Side-chain changes in a minibinder against the Phage Tail Collar Domain

The target was the Phage Tail Collar Domain from the Terrabacteria group, possibly one domain of a larger protein: MDPLLGDLELFPYGFAPAHWMECAGQILGISQNQALYSLIGTTFGGNGTTTFMLPNIPEDKCPYGMRYYICIQGMYPSRN

The starting binder had 84 residues: QPIAFDAPDGTVRIRLRLRDPDADGDLPTVDITLQASPDGKRVVATVRARGKERSFTIPREELTMEALLDDAERALREMGIIPQ

Predicted structure:
């Protein structure tokens, strides 16, 4: 199944697959990530002018050997 | 991690792909919608998966990603989406 931009998913790889970033509270530039920003805004932090933040999901919320990742490049989800 | 409600409509939407490492079944998509209560002191979360939904309330000052995931998991168990 093809991922949608902004999807959160568990992966066991120990590295981020292409088009995904670990949910570790990273700060991203809005200008480089305009589509993702339109979906999540400053929900997880950031200044809302130049930066926003990704979710931070700690390892103890993840099953054995896995981590949460967020899709940073993909099809834009439709509402409905 | 605190969750902010800065969007004009006051709604936060989070889309998750659950995974059970011990199961062969489909990975259900979970949609979580958060809306502030009218008094601004609570947040109503609605969890939707596989055509079912359940809502719960979190005090705004206790709203973190960790608390949300804990409560959402409990709701999914009550809905029969993940095992008890």
């Amino acid at each position: 199944m093809d991922p949608l931009l902004g999807d959160l998913e568990l992966f066991p790889y120990g590295f981020a697959p292409a088009h995904w970033m670990e949910c570790a509270g990273q700060i991203l530039g809005i200008s480089q990530n305009q589509a993702l920003y339109s979906l999540i805004g400053t929900t997880f932090g950031g200044n809302g002018t130049t930066t926003f933040m990704l979710p931070n999901i700690p390892e103890d919320k993840c099953p054995y050997g896995m981590r949460y990742y967020i899709c940073i490049q993909g099809m834009y989800p439709s509402r409905n | 991690q605190p969750i902010a409600f800065d969007a004009p409509d006051g709604t936060v939407r989070i889309r998750l792909r659950l995974r059970d490492p011990d199961a062969d079944g489909d990975l259900p998509t979970v949609d979580i919608t958060l809306q502030a209560s009218p008094d601004g002191k609570r947040v109503v979360a609605t969890v939707r998966a596989r055509g079912k939904e359940r809502s719960f309330t979190i005090p705004r000052e206790e709203l973190t990603m960790e608390a949300l995931l804990d409560d959402a998991e409990r709701a999914l168990r009550e809905m029969g989406i993940i095992p008890q």

All the complexes described here were computed, and the binding outcomes were predicted from them, with nothing measured.

The site combined a stretch of target strand with the loops nearby. On the binder's first strand, Arg15 and Arg17 made backbone hydrogen bonds with target Leu8, and Leu16 rested against that same residue. The binder's N-terminal loop ran along target Thr42, Thr43 and Phe44. From its first helix, Met65 and Leu69 met target Ile57, while Glu66 and Asp70 reached target Lys61. Each mutant was built on the running best, initially the starting design, and compared with it.

The first mutant, Asp24→Leu, was predicted to bind more weakly and was set aside. Asp24 sat in a binder loop without any persistent contact with the target, and the leucine version could not be placed reliably. Exchanging a charge for a hydrophobic group may have disturbed the loop, but the contacts offered no explanation.

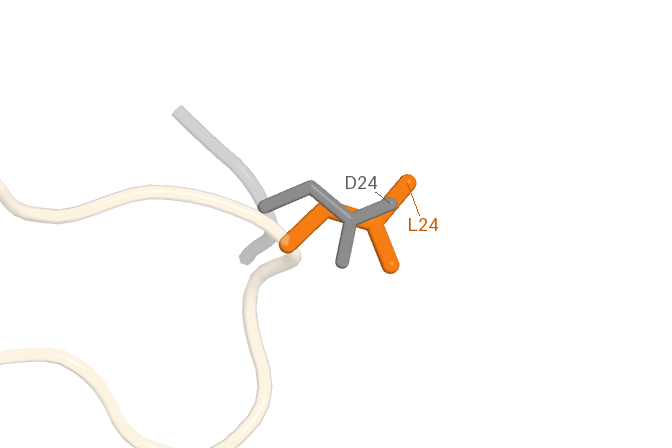
Asp24→Leu is overlaid on the earlier pose with no target residue near enough to draw, in the colours used for all close-ups: old side chain gray, new one orange and any target residues blue. Each close-up shows one of several predicted models, with close polar atoms joined by dashes; only those that persist from model to model count as bonds in the text.

With Ile3→Ser and Leu69→Tyr together, the modelled interaction got weaker. In the binder, Ile3 of the N-terminal loop had only grazed target Thr43 and Phe44, whereas Leu69 of the helix had packed against target Ile57. The mutant had no dependable binding geometry. A larger, hydroxyl-bearing ring may have fitted poorly against the isoleucine, though the effects of the two changes could not be separated.

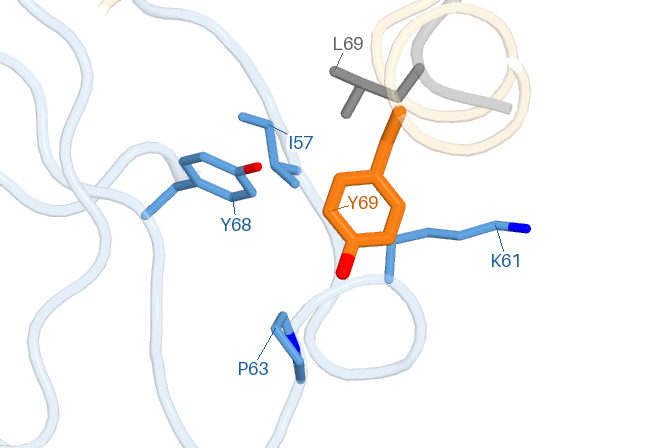
Binder Leu69→Tyr is shown with target Ile57, Lys61, Pro63 and Tyr68.

Pro21→Arg also weakened predicted binding. The proline, in the loop after the binder's first strand, had lain against target Pro63, and the arginine's contacts were uncertain because the complex was poorly defined. Proline restrains a backbone and offers a compact nonpolar surface, and a long, charged side chain probably supplied neither.

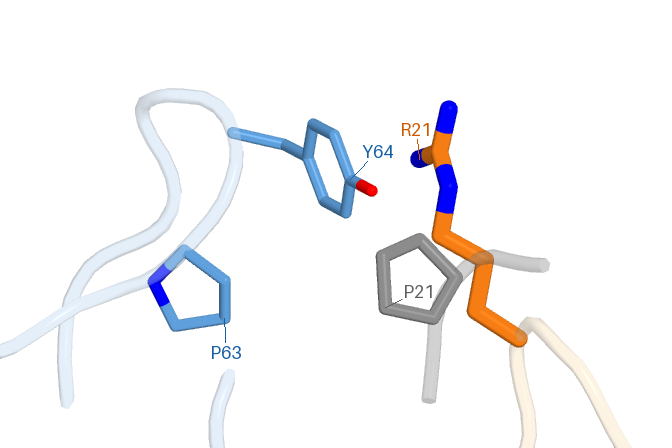
Binder Pro21→Arg appears beside target Pro63 and Tyr64.

The mutant combining Ala4→Arg and Arg19→Pro, both in binder loops, was predicted to bind more tightly and became the running best. Arg4 kept the alanine's backbone hydrogen bond with target Thr43, and added packing against Thr43 and Gly45 and a hydrogen bond to the Gly46 backbone. Arginine suits such a loop, since glycines leave the main chain accessible to a long hydrogen-bond donor.

Pro19 made no lasting contact, giving up the old arginine's salt bridge to target Glu9, its hydrogen bond to the Leu10 backbone and its packing against Leu10 and Met66. Nearby, binder Arg17 gained contact with target Pro3. The gains apparently outweighed the losses, but the credit belonged to the pair.

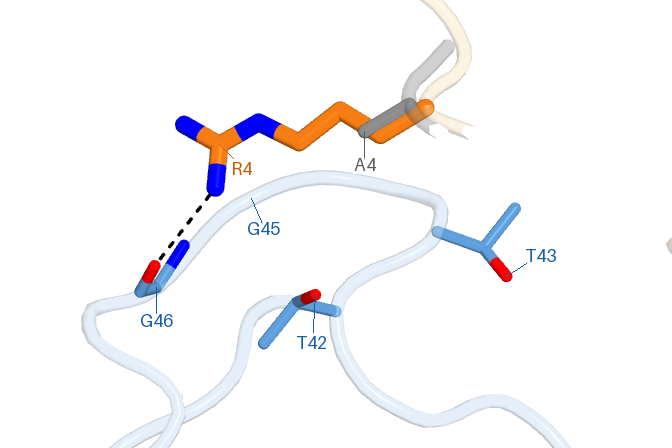
Binder Ala4→Arg is shown along target Thr42, Thr43, Gly45 and Gly46.

Ile14→Trp with Glu66→Leu made the modelled interaction much weaker. Binder Ile14, on the first strand, had brushed target Leu8 and Phe44, and binder Glu66 had leaned on target Pro58 and Lys61. No trustworthy arrangement emerged for the mutant. Tryptophan may have been too bulky so close to the paired strands, although the leucine could have contributed too.

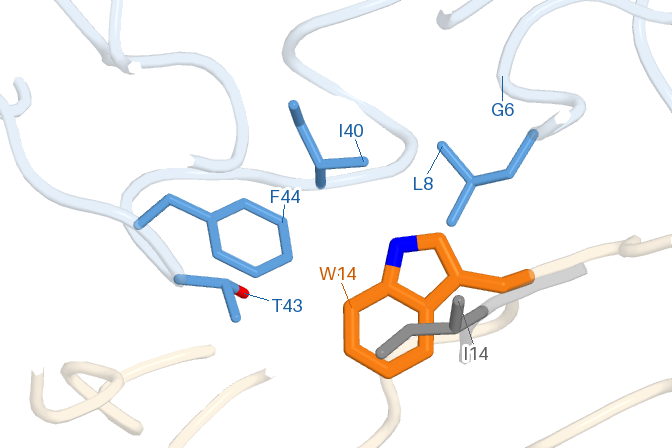
Binder Ile14→Trp is drawn among target Gly6, Leu8, Ile40, Thr43 and Phe44.

Gln1→Ser was predicted to bind far more weakly. At the binder's N terminus, the glutamine had hydrogen-bonded to the backbones of target Phe44, Leu54 and Asn56 while packing against Phe44, Pro55 and Asn56. With serine, the binder's placement became uncertain. Serine is polar too, but it was probably too short to bridge these two stretches of target loop.

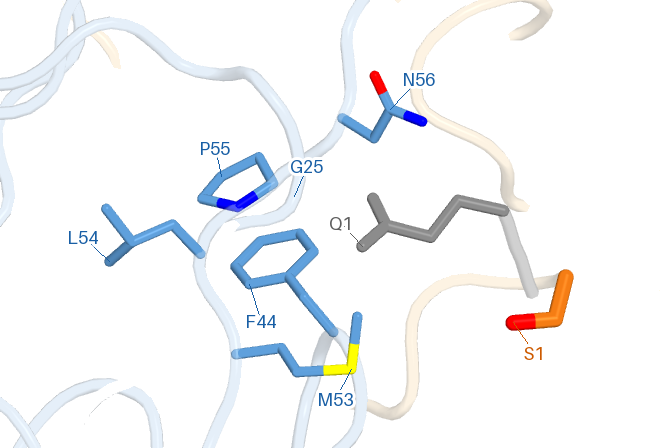
Binder Gln1→Ser is shown with target Gly25, Phe44 and Met53 through Asn56.

When Ile14→Leu was paired with Glu66→Ser, the modelled interaction got stronger, and both changes were carried forward. Binder Leu14 packed against target Phe44, which the isoleucine had only skimmed. Binder Ser66 kept contact with target Lys61 and let go of Pro58. Leucine branches farther from the backbone than isoleucine, so it may have reached the ring without adding bulk, though this mutant alone could not divide the benefit between the changes.

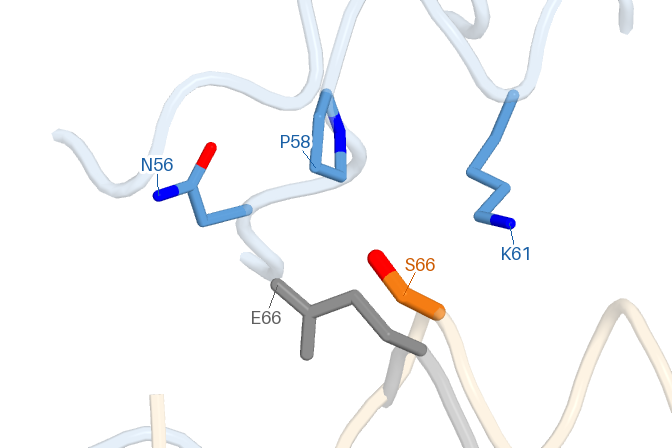
Binder Glu66→Ser appears with target Asn56, Pro58 and Lys61.

Ala72→Val tightened predicted binding further and joined the running best. Neither residue at this position in the binder's first helix held a contact with the target, but binder Leu69 now packed against target Tyr68. The effect was presumably indirect, with the larger side chain adjusting how the helix sat and presented its leucine.

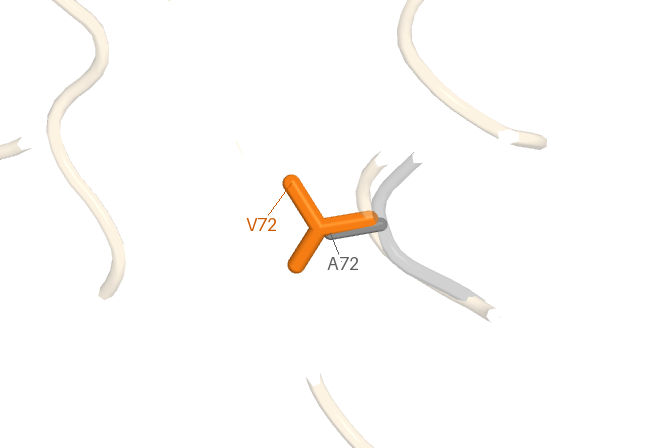
Binder Ala72→Val is shown with no target residue close enough to include.

The combination of Arg15→Met and Leu69→Tyr was predicted to bind much more weakly. Besides its backbone pairing, binder Arg15 had packed against target Leu4 and Asp7 and formed a salt bridge with Asp7. Binder Leu69 had touched target Ile57 and Tyr68. The mutant complex was too uncertain to read. Methionine cannot form that salt bridge, and tyrosine at 69 had now appeared in two unfavorable mutants, so either change or both could have been responsible.

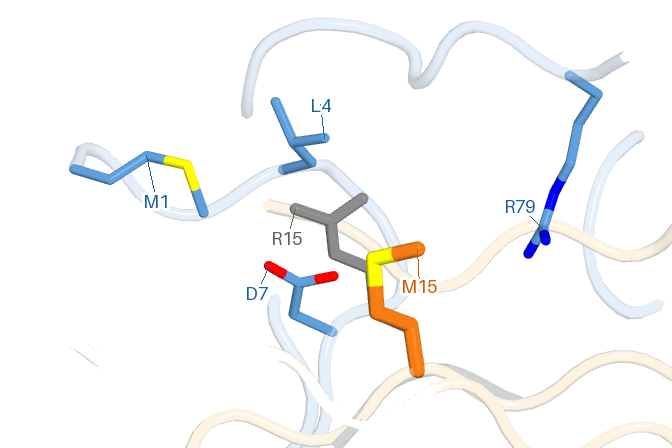
Binder Arg15→Met is overlaid on the earlier pose, with target Met1, Leu4, Asp7 and Arg79.

Ser66→Glu, a return to the starting residue, weakened the modelled interaction. Where the serine had touched only target Lys61, the glutamate also reached Pro58, but it brought its negative charge near target Asp60. Repulsion may have added to a more general cost of confining a long, charged side chain. Because Leu14 stayed in the binder, this mutant showed that the serine had a predicted benefit of its own.

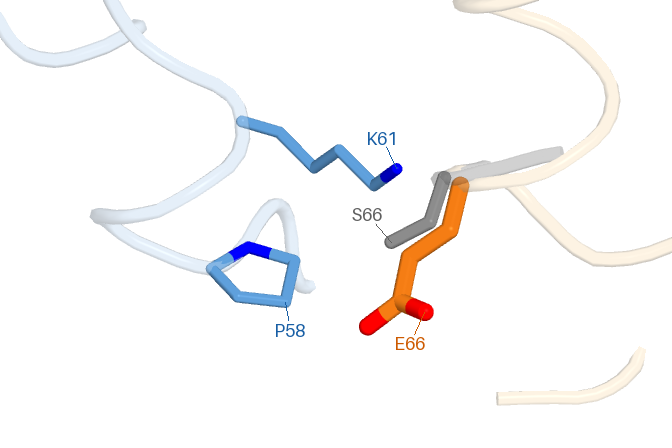
Binder Ser66→Glu is drawn next to target Pro58 and Lys61.

Leu27→Arg with Ile32→Val gave weaker predicted binding. In a binder loop, Arg27 turned the leucine's glancing contact with target Glu9 into a salt bridge, while position 32, on the second strand, stayed out of steady contact. Binder Pro19 gained packing against target Leu10, but binder Arg17 lost a salt bridge it had been making with target Asp7. One ion pair may simply have replaced another, and the valine may have carried its own cost.

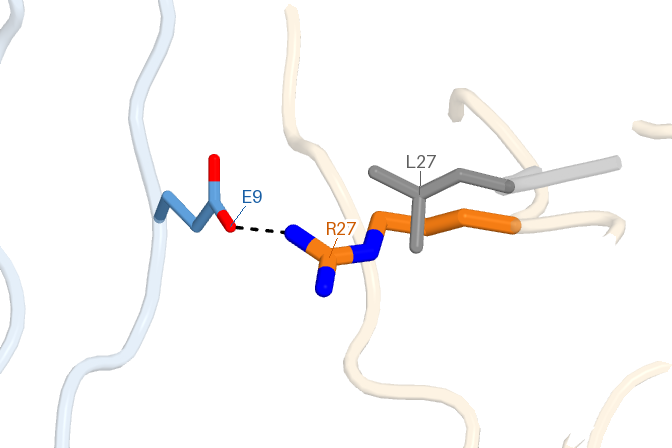
Binder Leu27→Arg is shown with target Glu9.

The modelled interaction became far weaker with Leu27→Phe and Leu69→Phe. Binder position 27 exchanged a faint contact with target Glu9 for an equally faint one with Met1. Binder Phe69 packed against target Ile57 and Tyr68, just as leucine had, so the contacts did not account for so large a drop. Together with the tyrosine mutants, this suggested that aromatic rings fitted poorly at 69, although each had come with a second change.

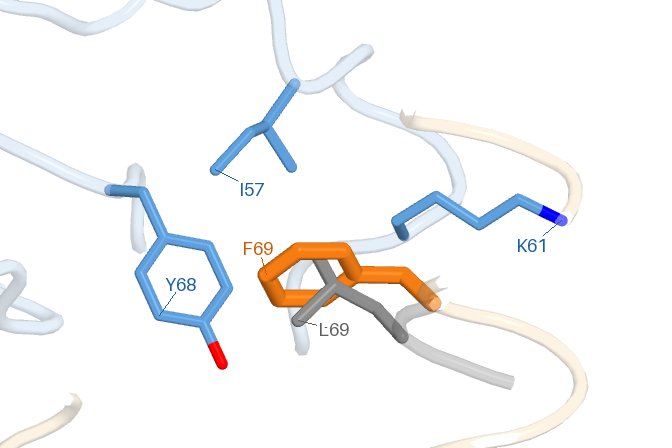
Binder Leu69→Phe appears among target Ile57, Lys61 and Tyr68.

Met65→Leu, in the binder's first helix, was predicted to bind more weakly. The leucine retained the methionine's contacts with target Phe44 and Ile57 and added Pro55, but binder Leu16 and Leu69 both lost their packing against target Tyr68. The branched side chain may have shifted the binder where flexible methionine had adapted, so that a local gain cost packing elsewhere.

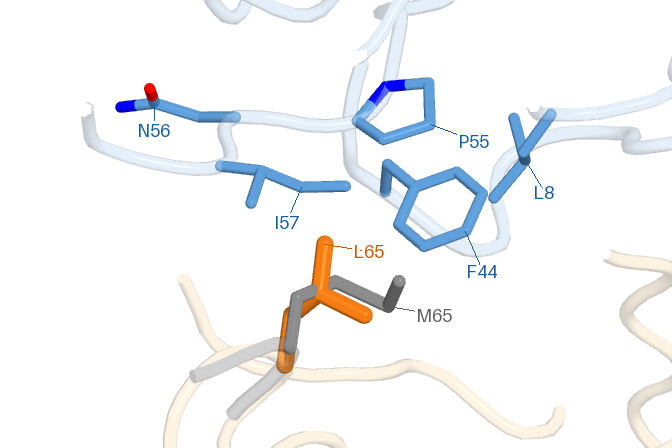
Binder Met65→Leu is shown with target Leu8, Phe44, Pro55, Asn56 and Ile57.

Asp70→Gln strengthened the modelled interaction and was kept in the running best. The aspartate, on the same binder helix, had packed against target Lys61 and formed a salt bridge with it, whereas the glutamine made no persistent contact. The contacts therefore did not explain the gain. Exposed salt bridges often contribute little, and glutamine's greater preference for helices may have mattered more.

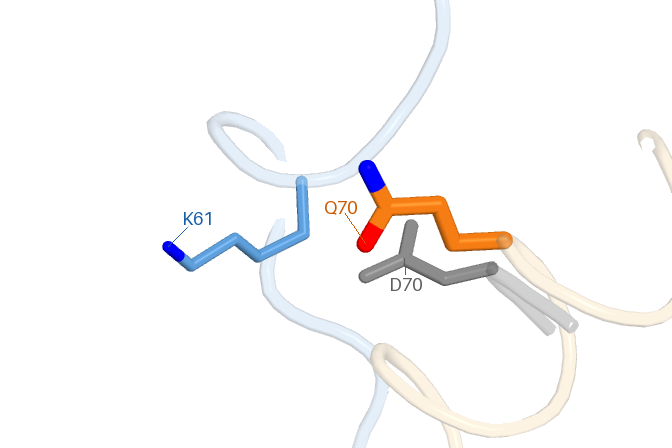
Binder Asp70→Gln is drawn beside target Lys61.

With Ile3→Phe, the binder was predicted to bind more weakly. The ring packed against target Thr43 and Phe44, where the isoleucine had made only light contact, so lost packing was not the evident cause. One possibility was that the extra bulk strained the binder loop carrying Gln1 and Arg4.

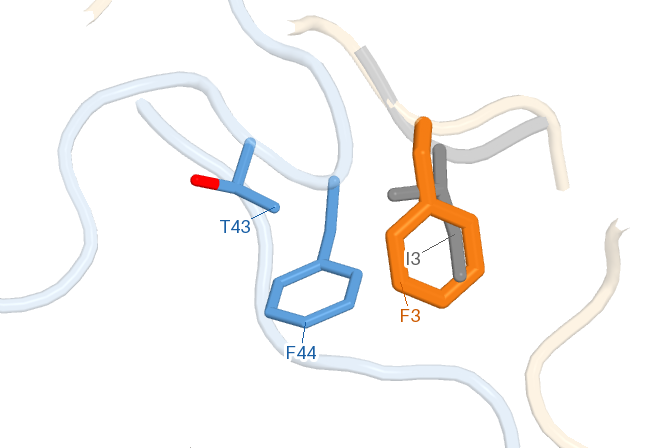
Binder Ile3→Phe appears with target Thr43 and Phe44.

Pro2→Glu left predicted binding essentially unchanged, and the running best kept its proline. Both residues merely skirted target Thr43 and Phe44. This position in the binder's N-terminal loop seemed to contribute little, since a rigid ring and a flexible acid fared about equally.

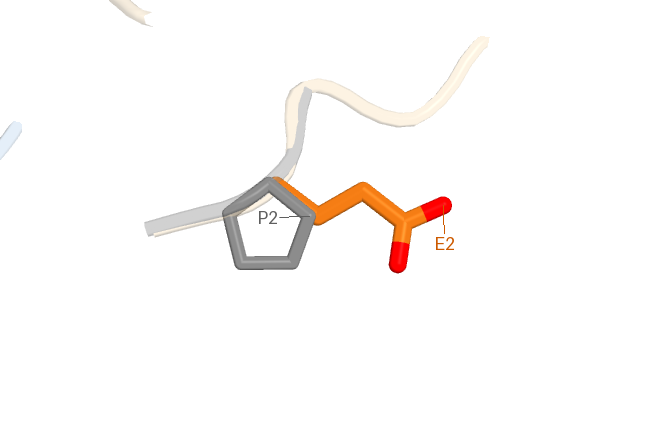
Binder Pro2→Glu is shown with no target residue within drawing distance.

Ser66→Glu, now tried in the binder carrying Gln70, again made the modelled interaction weaker. The glutamate once more added target Pro58 to the serine's contact with Lys61, but this time no close approach to target Asp60 appeared. That repulsion thus could not readily explain both results. A preference for a small polar residue, perhaps cheaper to confine and partly dehydrate, fitted them better.

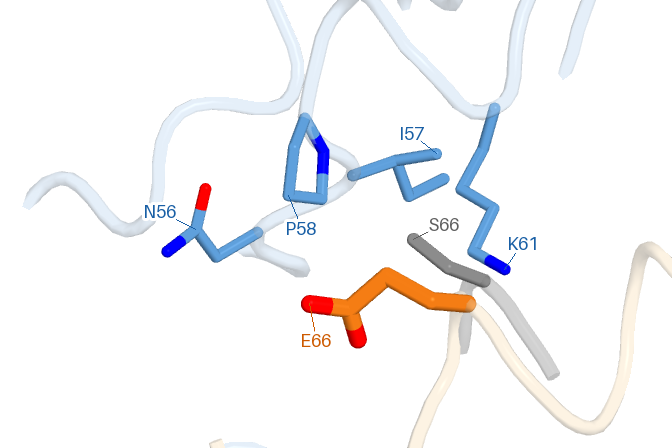
Binder Ser66→Glu is shown with target Asn56, Ile57, Pro58 and Lys61.

Ile32→Val on its own was predicted to bind more weakly and was not kept. Neither residue on the binder's second strand made steady contact with the target, so removing a methyl group may have loosened the binder's own packing. The result also meant that Arg27 could not be assumed to have caused the earlier loss when the two came together.

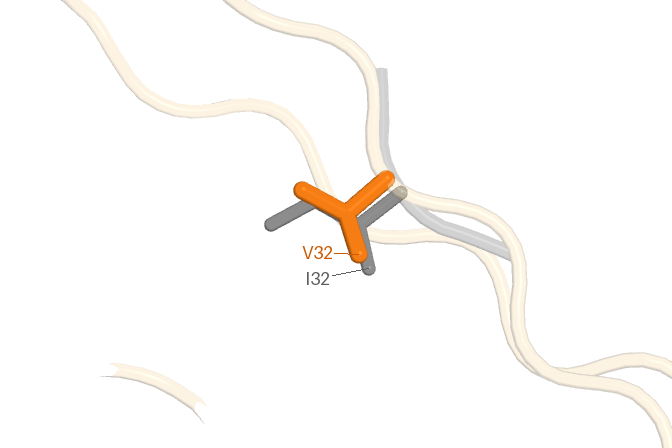
Binder Ile32→Val appears with no target residue near enough to show.

The best design overall carried Ala4→Arg, Ile14→Leu, Arg19→Pro, Glu66→Ser, Asp70→Gln and Ala72→Val. It was predicted to bind far more tightly than the starting design, with a confidently modelled interface.

Its sequence was: QPIRFDAPDGTVRLRLRLPDPDADGDLPTVDITLQASPDGKRVVATVRARGKERSFTIPREELTMSALLQDVERALREMGIIPQ

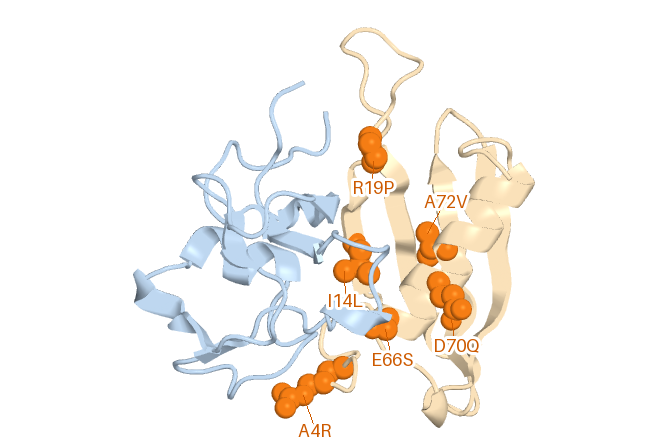
The whole final complex is shown with the target pale blue, the binder pale orange and the side chains that differ from the start as orange spheres.

Taken together, the predictions favored a binder that held this target in three places. Against the target loops around Thr43 and Asn56, they favored long polar side chains able to reach the backbone, namely binder Gln1 and Arg4 (the latter introduced with Pro19), supported by a hydrogen bond from binder Asp6 to target Thr42. Along the target strand, they favored backbone pairing with Leu8, with binder Arg15 and Arg17 matching the acidic Asp7 and Glu9. Over target Phe44, Ile57 and Tyr68, they favored nonaromatic hydrophobic residues, with flexible methionine at binder position 65 and leucines at 16 and 69.

Around those contacts, the models preferred a binder with small Ser66, neutral Gln70, and Ile32 and Val72 in place of smaller residues. They argued against shortening Gln1, putting glutamate at 66, leucine at 65 or phenylalanine at 3, and making the loop changes tried at 21 and 24. Aromatic residues at 14, 27 and 69 and the loss of Arg15 also looked unfavorable, though only on the evidence of paired changes. An added contact or salt bridge was not enough by itself to strengthen predicted binding.